# Fitting a nanobody to a DUF6593 protein

This site on a DUF6593 domain-containing protein poses a problem of mixed chemistry. Its strands and loops set methionine, tyrosine, valine and leucine beside charged and polar groups, so a binder has to cover greasy surface while leaving the polar atoms with partners or water.

The target sequence: MAYNQNPYDSWNTGSDGGSPSIIGALPYTNSSYPLPPTDIVTFTFTSFNPTILNCTVLGPNNRVHFSVSTDASMAGYTVFKGTDSQNIALVQWQNTPLLEVRGLLQQQQINNWLRLASDRSYRAVGIRGACYTWAPQDQYICLWTASSESSGRRCLARISKTYNIVSLELTPEAVRLDLLEACVITTVLLQCGRNID

The starting nanobody: QVQLVESGGALVQPGGSLRLSCAASGFTGRISLVRWYRQAPGKEREWVAGIIRLGNPTSYEDSVKGRFTISRDDARNTVYLQMNSLKPEDTAVYYCAAETNSGDNPAERYEYWGQGTQVTVSS

Structure prediction before any mutation:
């Protein structure tokens, strides 16, 4: 089994605070993130062992909502598990990695689903029949609605990193659109340090 | 809770074939990964093969690749290990192990083991 390291990976414990990259780099900052508005839902990726490819995802009230596992005996695979006691997603690591998501995506190349733009400034993604864009803004990687002619895009979710914690914040709109699983999977894919293209 | 029972172990001659079964009962819907292990006398237990429930991907230890096949029959809640071209070094007690998730906490993983089934390969 073979997989490629992300050639732009700056993933490190305590990384130097560089700018976010849609390839996957996400700077560590010394400052606390702002307190979220009361209607934002926050998920925290923690308990890395040793990377986000083995971690726990905590939701409101510090309850575990997801588990991410890459077992040594099945080293070419990363499994996402949810609260229904079933695997919800499977990544197969190979030269062009594959993703399958129960009830959402039949097995396909990650770079066909989370498609990197030719200028590398954003990734386009289709979720439940609608199009969205992941792109950096400030110290975040944000999920945006498709572009709007008149009013600008709405931020539906954003990813950030502090010392040993990666955070995913969803708006109430993102929750209503049932975007959580896709956002959790994308967070891991962007932060795992492996080439997904 | 999950209970596992292995069966199918026997004495066979080198070059022979054998199919082991690992029948599961209880909360079998919570099983996410099933692995076979083996342990020869005086040796540490070693991993042999695994199958992940989602998509049924499989993985094998190098010495058994091409000879052993792990498979799953969901209707019977049973995982099989088909062993072909058996060699004396395959002699061991074979165990199946099932990894489950808690329904309430996906980070809580439990591993359940069967009692083992003896495979002996000798002329």
């Amino acid at each position: 089994m073979a997989y490629n390291q992300n050639p732009y990976d700056s993933w490190n414990t305590g990384s130097d605070g560089g700018s976010p990259s849609i390839i996957g780099a996400l700077p560590y900052t010394n400052s606390s993130y702002p307190l979220p508005p009361t209607d934002i839902v926050t998920f925290t990726f923690t308990s890395f062992n040793p990377t986000i490819l083995n971690c726990t995802v905590l939701g409101p009230n510090n309850r575990v909502h997801f588990s991410v596992s890459t077992d040594a005996s099945m080293a070419g695979y990363t499994v996402f598990k949810g609260t229904d006691s079933q695997n919800i997603a499977l990544v197969q690591w190979q030269n062009t990695p594959l993703l399958e998501v129960r009830g959402l995506l039949q097995q396909q190349q990650i770079n066909n689903w989370l498609r990197l733009a030719s200028d590398r400034s954003y990734r386009a993604v289709g979720i439940r029949g609608a199009c969205y864009t992941w792109a950096p803004q400030d110290q975040y990687i944000c999920l945006w609605t498709a572009s709007s002619e008149s009013s600008g895009r709405r931020c539906l979710a954003r990813i950030s990193k502090t010392y040993n914690i990666v955070s995913l914040e969803l708006t109430p709109e993102a929750v209503r659109l049932d975007l959580l699983e896709a956002c959790v999977i994308t967070t891991v894919l962007l932060q795992c340090g492996r080439n997904i293209d | 809770q999950v209970q596992l029972v292995e069966s199918g172990g026997a004495l066979v001659q080198p070059g022979g074939s054998l199919r082991l079964s690992c029948a599961a009962s209880g909360f079998t819907g919570r099983i996410s990964l099933v692995r076979w292990y083996r342990q020869a006398p005086g040796k540490e237990r070693e991993w042999v093969a695994g199958i992940i429930r989602l998509g049924n991907p499989t993985s094998y230890e190098d010495s058994v690749k091409g000879r052993f096949t792990i498979s799953r029959d969901d209707a019977r809640n049973t995982v099989y290990l088909q062993m072909n071209s058996l060699k004396p070094e395959d002699t061991a007690v074979y165990y199946c192990a099932a990894e489950t998730n808690s329904g309430d906490n996906p980070a809580e993983r439990y591993e359940y083991w069967g009692q083992g089934t003896q495979v002996t390969v000798s002329s």

All structures and outcomes here are computed, not measured, and real binding may differ. Numbering runs sequentially along each chain, with no antibody scheme. Each trial makes substitutions in the baseline, the leading nanobody so far, and the residues these positions contact always belong to the target.

## CDR3 and a pair of serines

Nanobody Arg109 hydrogen-bonds to target Ser67 and Ser69, close to the like charge of Lys81. Would lysine in place of Arg109 tighten or loosen the predicted grip?

Tighten it, and this variant becomes the baseline. Lysine keeps the Ser69 bond and stays near Lys81, while Ser67 now bonds to the backbone of nanobody Pro106. The slimmer side chain may let the loop settle more comfortably.

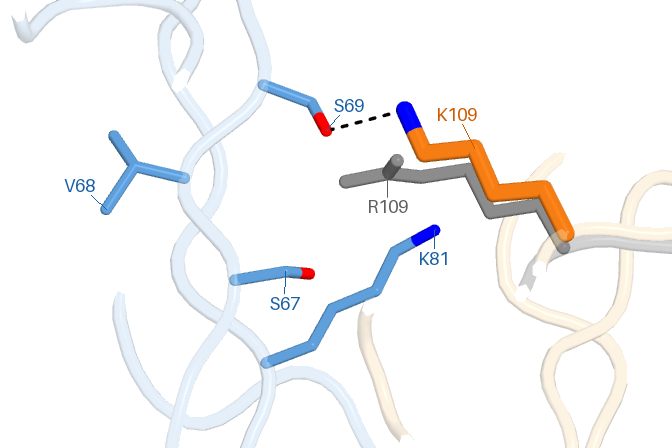
Lysine (orange) in place of Arg109 (gray), with target Ser67, Ser69 and Lys81 in blue. In every panel, a dashed line is a polar contact in that particular model; the text counts only contacts that most of the models share.

## The CDRs across the target's strands

In CDR2, Ile51 only grazes target Met74, and Arg53 grazes Asn87. With glutamate in place of Ile51 and aspartate in place of Arg53, is the predicted binder stronger, weaker or unchanged?

Much weaker, and no reliable pose emerges. The sharp swing toward negative charge may disturb the loop, but neither substitution can be blamed alone.

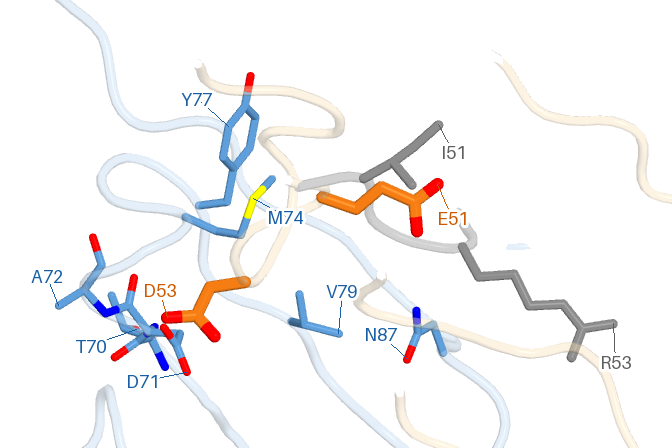
Glutamate and aspartate in place of Ile51 and Arg53, overlaid on the baseline pose near target Met74 and Asn87.

Ala107 in CDR3 rests against target Thr56. Is tyrosine in place of Ala107 predicted to improve on the baseline?

No, it is a large step backward. The nanobody cannot be placed with confidence, perhaps because an aromatic ring overfills a space suited to a methyl group.

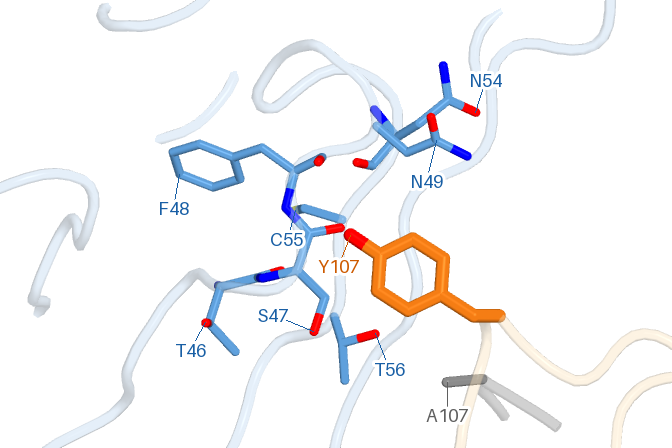
Tyrosine in place of Ala107, overlaid on the baseline pose near target Phe48, Asn54 and Thr56.

Ser32 in CDR1 hydrogen-bonds to target Lys81 and, through its backbone, Asn87. Pro57 in CDR2 lies against Tyr77 and Leu90. What verdict describes the expected effect of isoleucine in place of Ser32 with tyrosine in place of Pro57?

Decline, and a steep one, with no trustworthy pose. Both side chains grow, so either could crowd the interface.

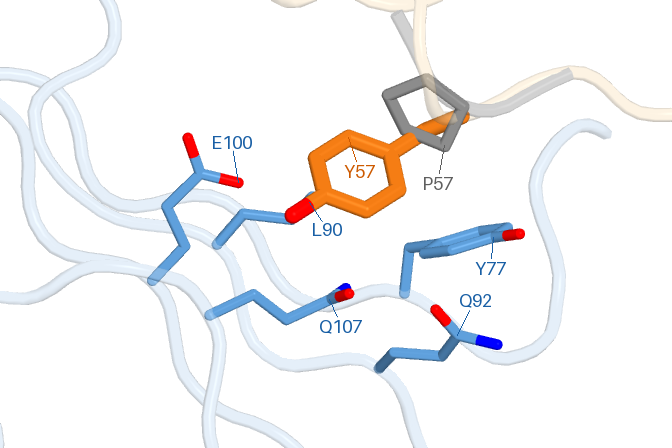
Tyrosine in place of Pro57, overlaid on the baseline pose near target Tyr77 and Leu90.

In CDR2, Gly55 brushes target Glu100, while Thr58 skims Met74 and Tyr77. Would aspartate in place of Gly55 and alanine in place of Thr58 tighten or loosen the modelled hold?

Loosen it greatly, leaving the pose uncertain. Aspartate may restrict the backbone or repel Glu100, though losing threonine could also matter.

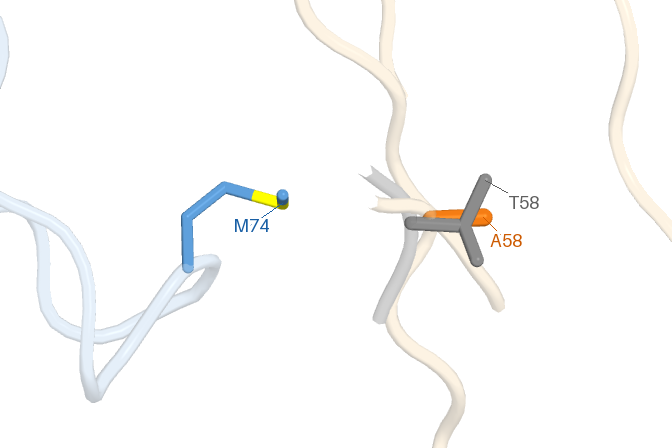
Alanine in place of Thr58, overlaid on the baseline pose beside target Met74.

## Along the target from Ser85 to Leu90

Arg30 in CDR1 makes only glancing contact with target Ser85. Does serine in place of Arg30 give a stronger, weaker or unchanged predicted binder?

Essentially unchanged, so the baseline stays. Serine touches Ser85 just as lightly, suggesting that the long, charged side chain adds little.

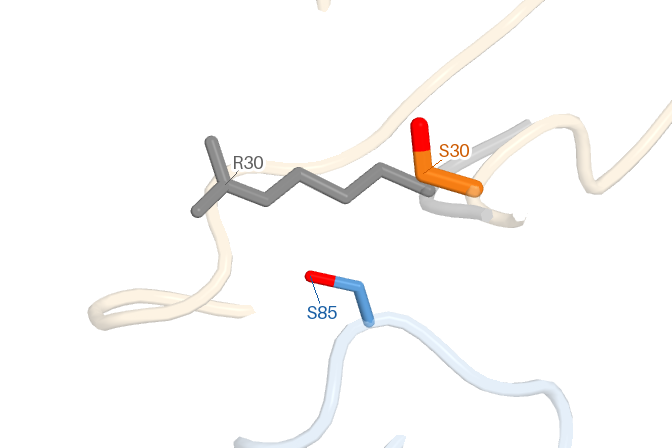
Serine in place of Arg30, beside target Ser85.

Leu54 in CDR2 nestles among target Asn87, Ala89, Leu90 and Glu100, while Asp104 in CDR3 hardly reaches Val64 and Thr83. Is asparagine in place of Leu54, with methionine in place of Asp104, a predicted improvement?

No, it is a major setback. The pose changes: Asn54 has no lasting contact, and Met104 lies against leucine's former partners and their neighbors. That patch seems to favor a hydrophobic side chain, although the two effects cannot be separated.

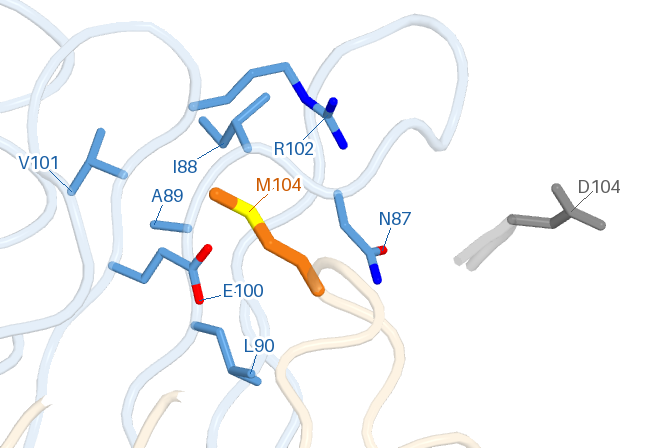
Methionine in place of Asp104 near target Asn87, Leu90 and Glu100, with the old binder overlaid on the new pose.

Nanobody Ser32 bonds to target Lys81 and Asn87. What is the computed consequence of histidine in place of Ser32?

None, near enough, and serine stays. Histidine lies against Lys81, Ser85, Gln86 and Asn87 and hydrogen-bonds to Asn87. These contacts may be offset by lost bonds, including those from the CDR3 backbone to target Ser85 and Ser67.

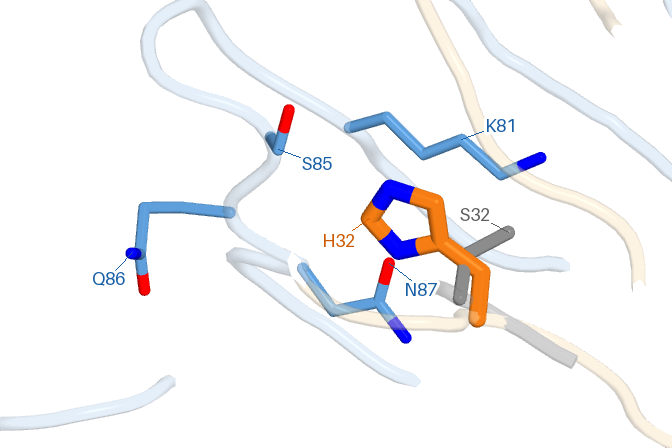
Histidine in place of Ser32, among target Lys81, Ser85, Gln86 and Asn87.

Nanobody Gly55 just reaches target Glu100. Would alanine in place of Gly55 tighten or loosen the expected grip?

Loosen it. Alanine only brushes Leu90 and Glu100, and nanobody Ala107 loses its contact with Thr56. A cost from so small an addition suggests that the loop needs glycine's backbone freedom.

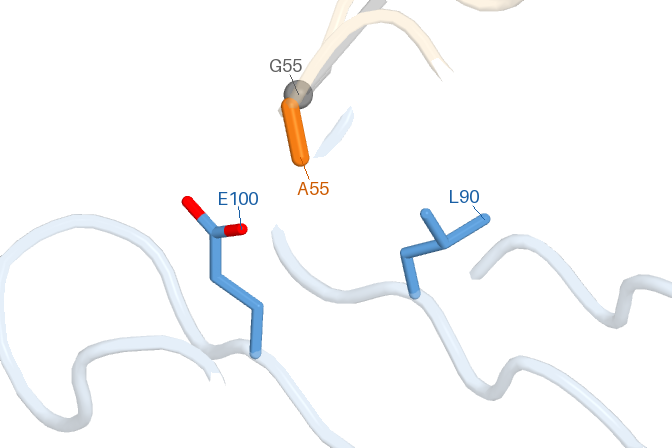
Alanine in place of Gly55, near target Leu90 and Glu100.

## Around target Met74 and Tyr77

Nanobody Pro57 sits on target Tyr77 and Leu90, and Gly103 in CDR3 skirts Thr83, Asp84 and Ser85. Where does the prediction put threonine in place of Pro57 with serine in place of Gly103: stronger, weaker or unchanged?

Far weaker, without a dependable pose. Proline and glycine both shape loops, so either loss could be responsible.

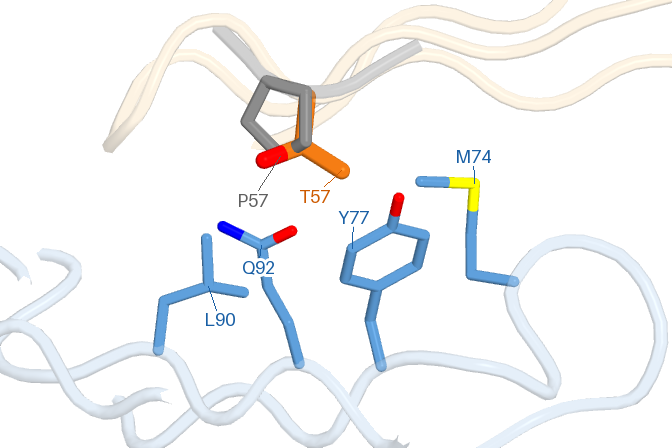
Threonine in place of Pro57, with target Met74, Tyr77 and Leu90.

Arg35 in CDR1 forms a salt bridge with target Asp71 and a hydrogen bond with Ser73. Is histidine in place of Arg35 expected to beat the baseline?

No, they are roughly equal, and arginine stays. Histidine scarcely reaches Asp71, Ser73 and Met74, while CDR3 trades a backbone bond to target Ser85 for one to Asp84. The salt bridge appears dispensable.

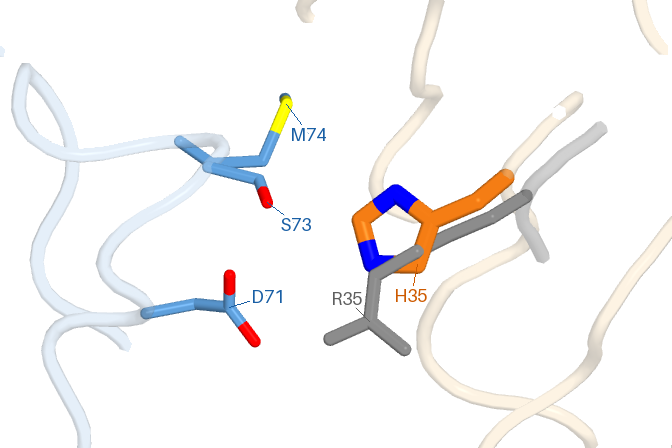
Histidine in place of Arg35, near target Asp71, Ser73 and Met74.

Gly50 in CDR2 lightly touches target Met74. Which word sums up the predicted effect of leucine in place of Gly50?

Decline, by a wide margin. Leucine reaches Tyr77 and other contacts appear, but nanobody Ile52 leaves Met74 and Val79, and Leu54 leaves Leu90. The added bulk probably pries CDR2 off its hydrophobic seat.

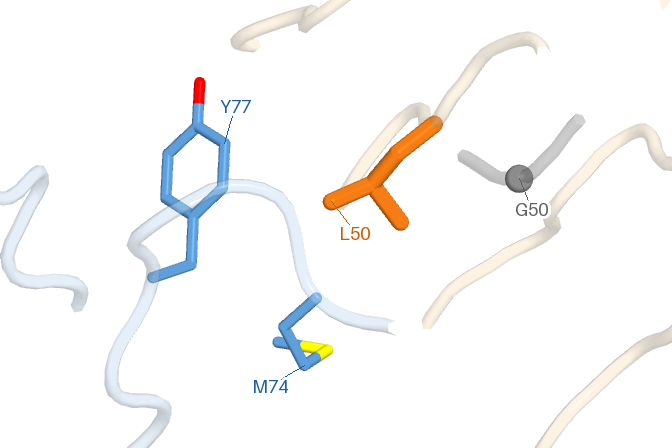
Leucine in place of Gly50, with target Met74 and Tyr77.

## The target's polar Lys81, Asn87 and Glu100

Val34 in CDR1 has no consistent target contact. Asn101 in CDR3 lies against target Lys81 and Ser85 and hydrogen-bonds to both, reaching Ser85 through its backbone. Would threonine in place of both Val34 and Asn101 tighten or loosen the modelled grip?

Tighten it, and both join the baseline. Thr101 still touches Lys81 and keeps the backbone bond to Ser85, but the bond to Lys81 goes, as does nanobody Arg35's bond to Ser73. The contacts do not explain the gain, and either substitution could supply it.

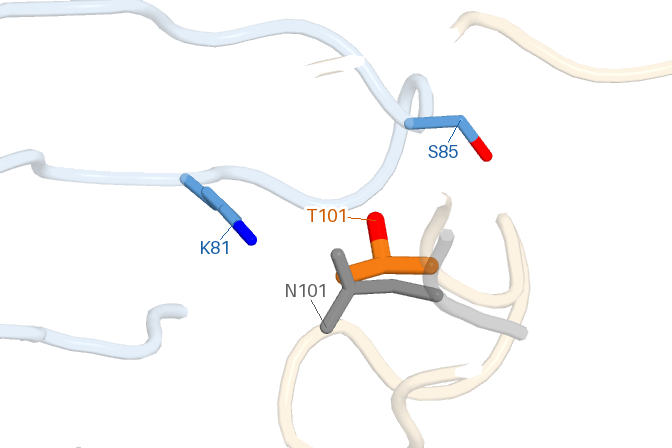
Threonine in place of Asn101, beside target Lys81 and Ser85.

Nanobody Arg53 makes faint contact with target Asn87 and Arg102. Is serine in place of Arg53 predicted to make binding stronger, weaker or no different?

Stronger, and serine is carried forward. It hydrogen-bonds to Asn87. Elsewhere, nanobody Gly103 shifts its backbone bond from Ser85 to Asp84, and Thr101 comes away from Lys81. The short hydroxyl side chain probably fits better, and removing a positive charge near Arg102 may help.

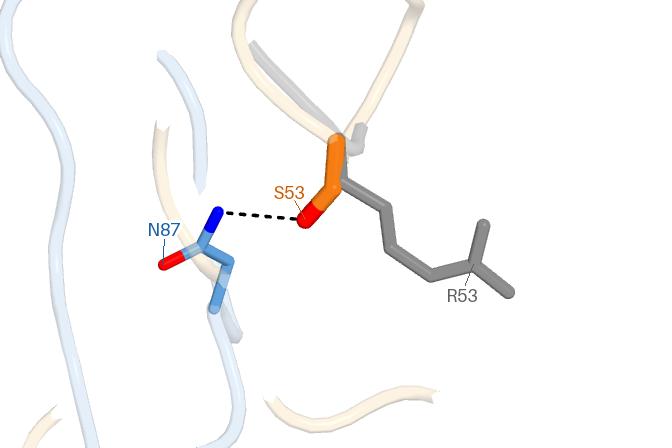
Serine in place of Arg53, beside target Asn87.

Nanobody Gly55 still only brushes target Glu100. Is lysine in place of Gly55 a predicted improvement on the baseline?

No, a step backward. Lysine forms a salt bridge with Glu100, but nanobody Leu54 loses its contact with that residue, and Arg30 its contact with Ser85. Every replacement tried here fares worse, which again suggests a need for glycine.

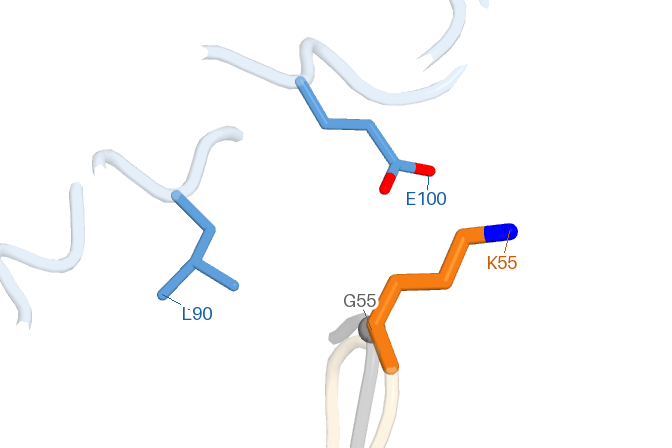
Lysine in place of Gly55, near target Leu90 and Glu100.

## The whole interface

The best design carries threonine in place of Val34 and Asn101, serine in place of Arg53, and lysine in place of Arg109. It is predicted to be far better than the start, with a confidently modelled interface.

Its sequence: QVQLVESGGALVQPGGSLRLSCAASGFTGRISLTRWYRQAPGKEREWVAGIISLGNPTSYEDSVKGRFTISRDDARNTVYLQMNSLKPEDTAVYYCAAETTSGDNPAEKYEYWGQGTQVTVSS

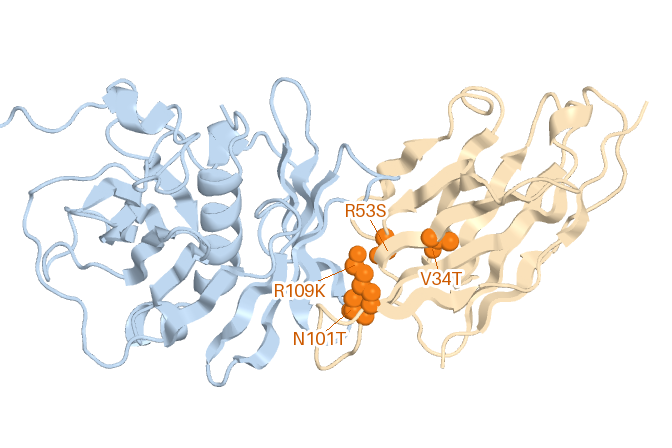
The final complex, with the target pale blue, the nanobody pale orange and the substituted side chains as orange spheres.

The predictions favor a hydrophobic CDR2: Ile52 on target Met74, Tyr77 and Val79, Leu54 on Ala89 and Leu90, and Pro57 on Tyr77 and Leu90. Beside these, they prefer a small polar residue at nanobody position 53, bonding to Asn87.

In CDR3, they favor compact packing, with Pro106 against target Val64, Phe66 and Lys81, and Ala107 on Thr56. Backbone hydrogen bonds reach target Asp84 and Ser85. Lysine is preferred to arginine at nanobody position 109, and the threonines at 34 and 101 are supported only as a pair. Positions 30, 32 and 35 each tolerate an alternative polar residue.

The predictions argue against bulk at nanobody positions 50 and 107 and against replacing Gly55. Paired substitutions also counsel caution about making CDR2 acidic or giving up Leu54 or Pro57. On this surface, even a new salt bridge is not expected to pay if it unsettles the packing around it.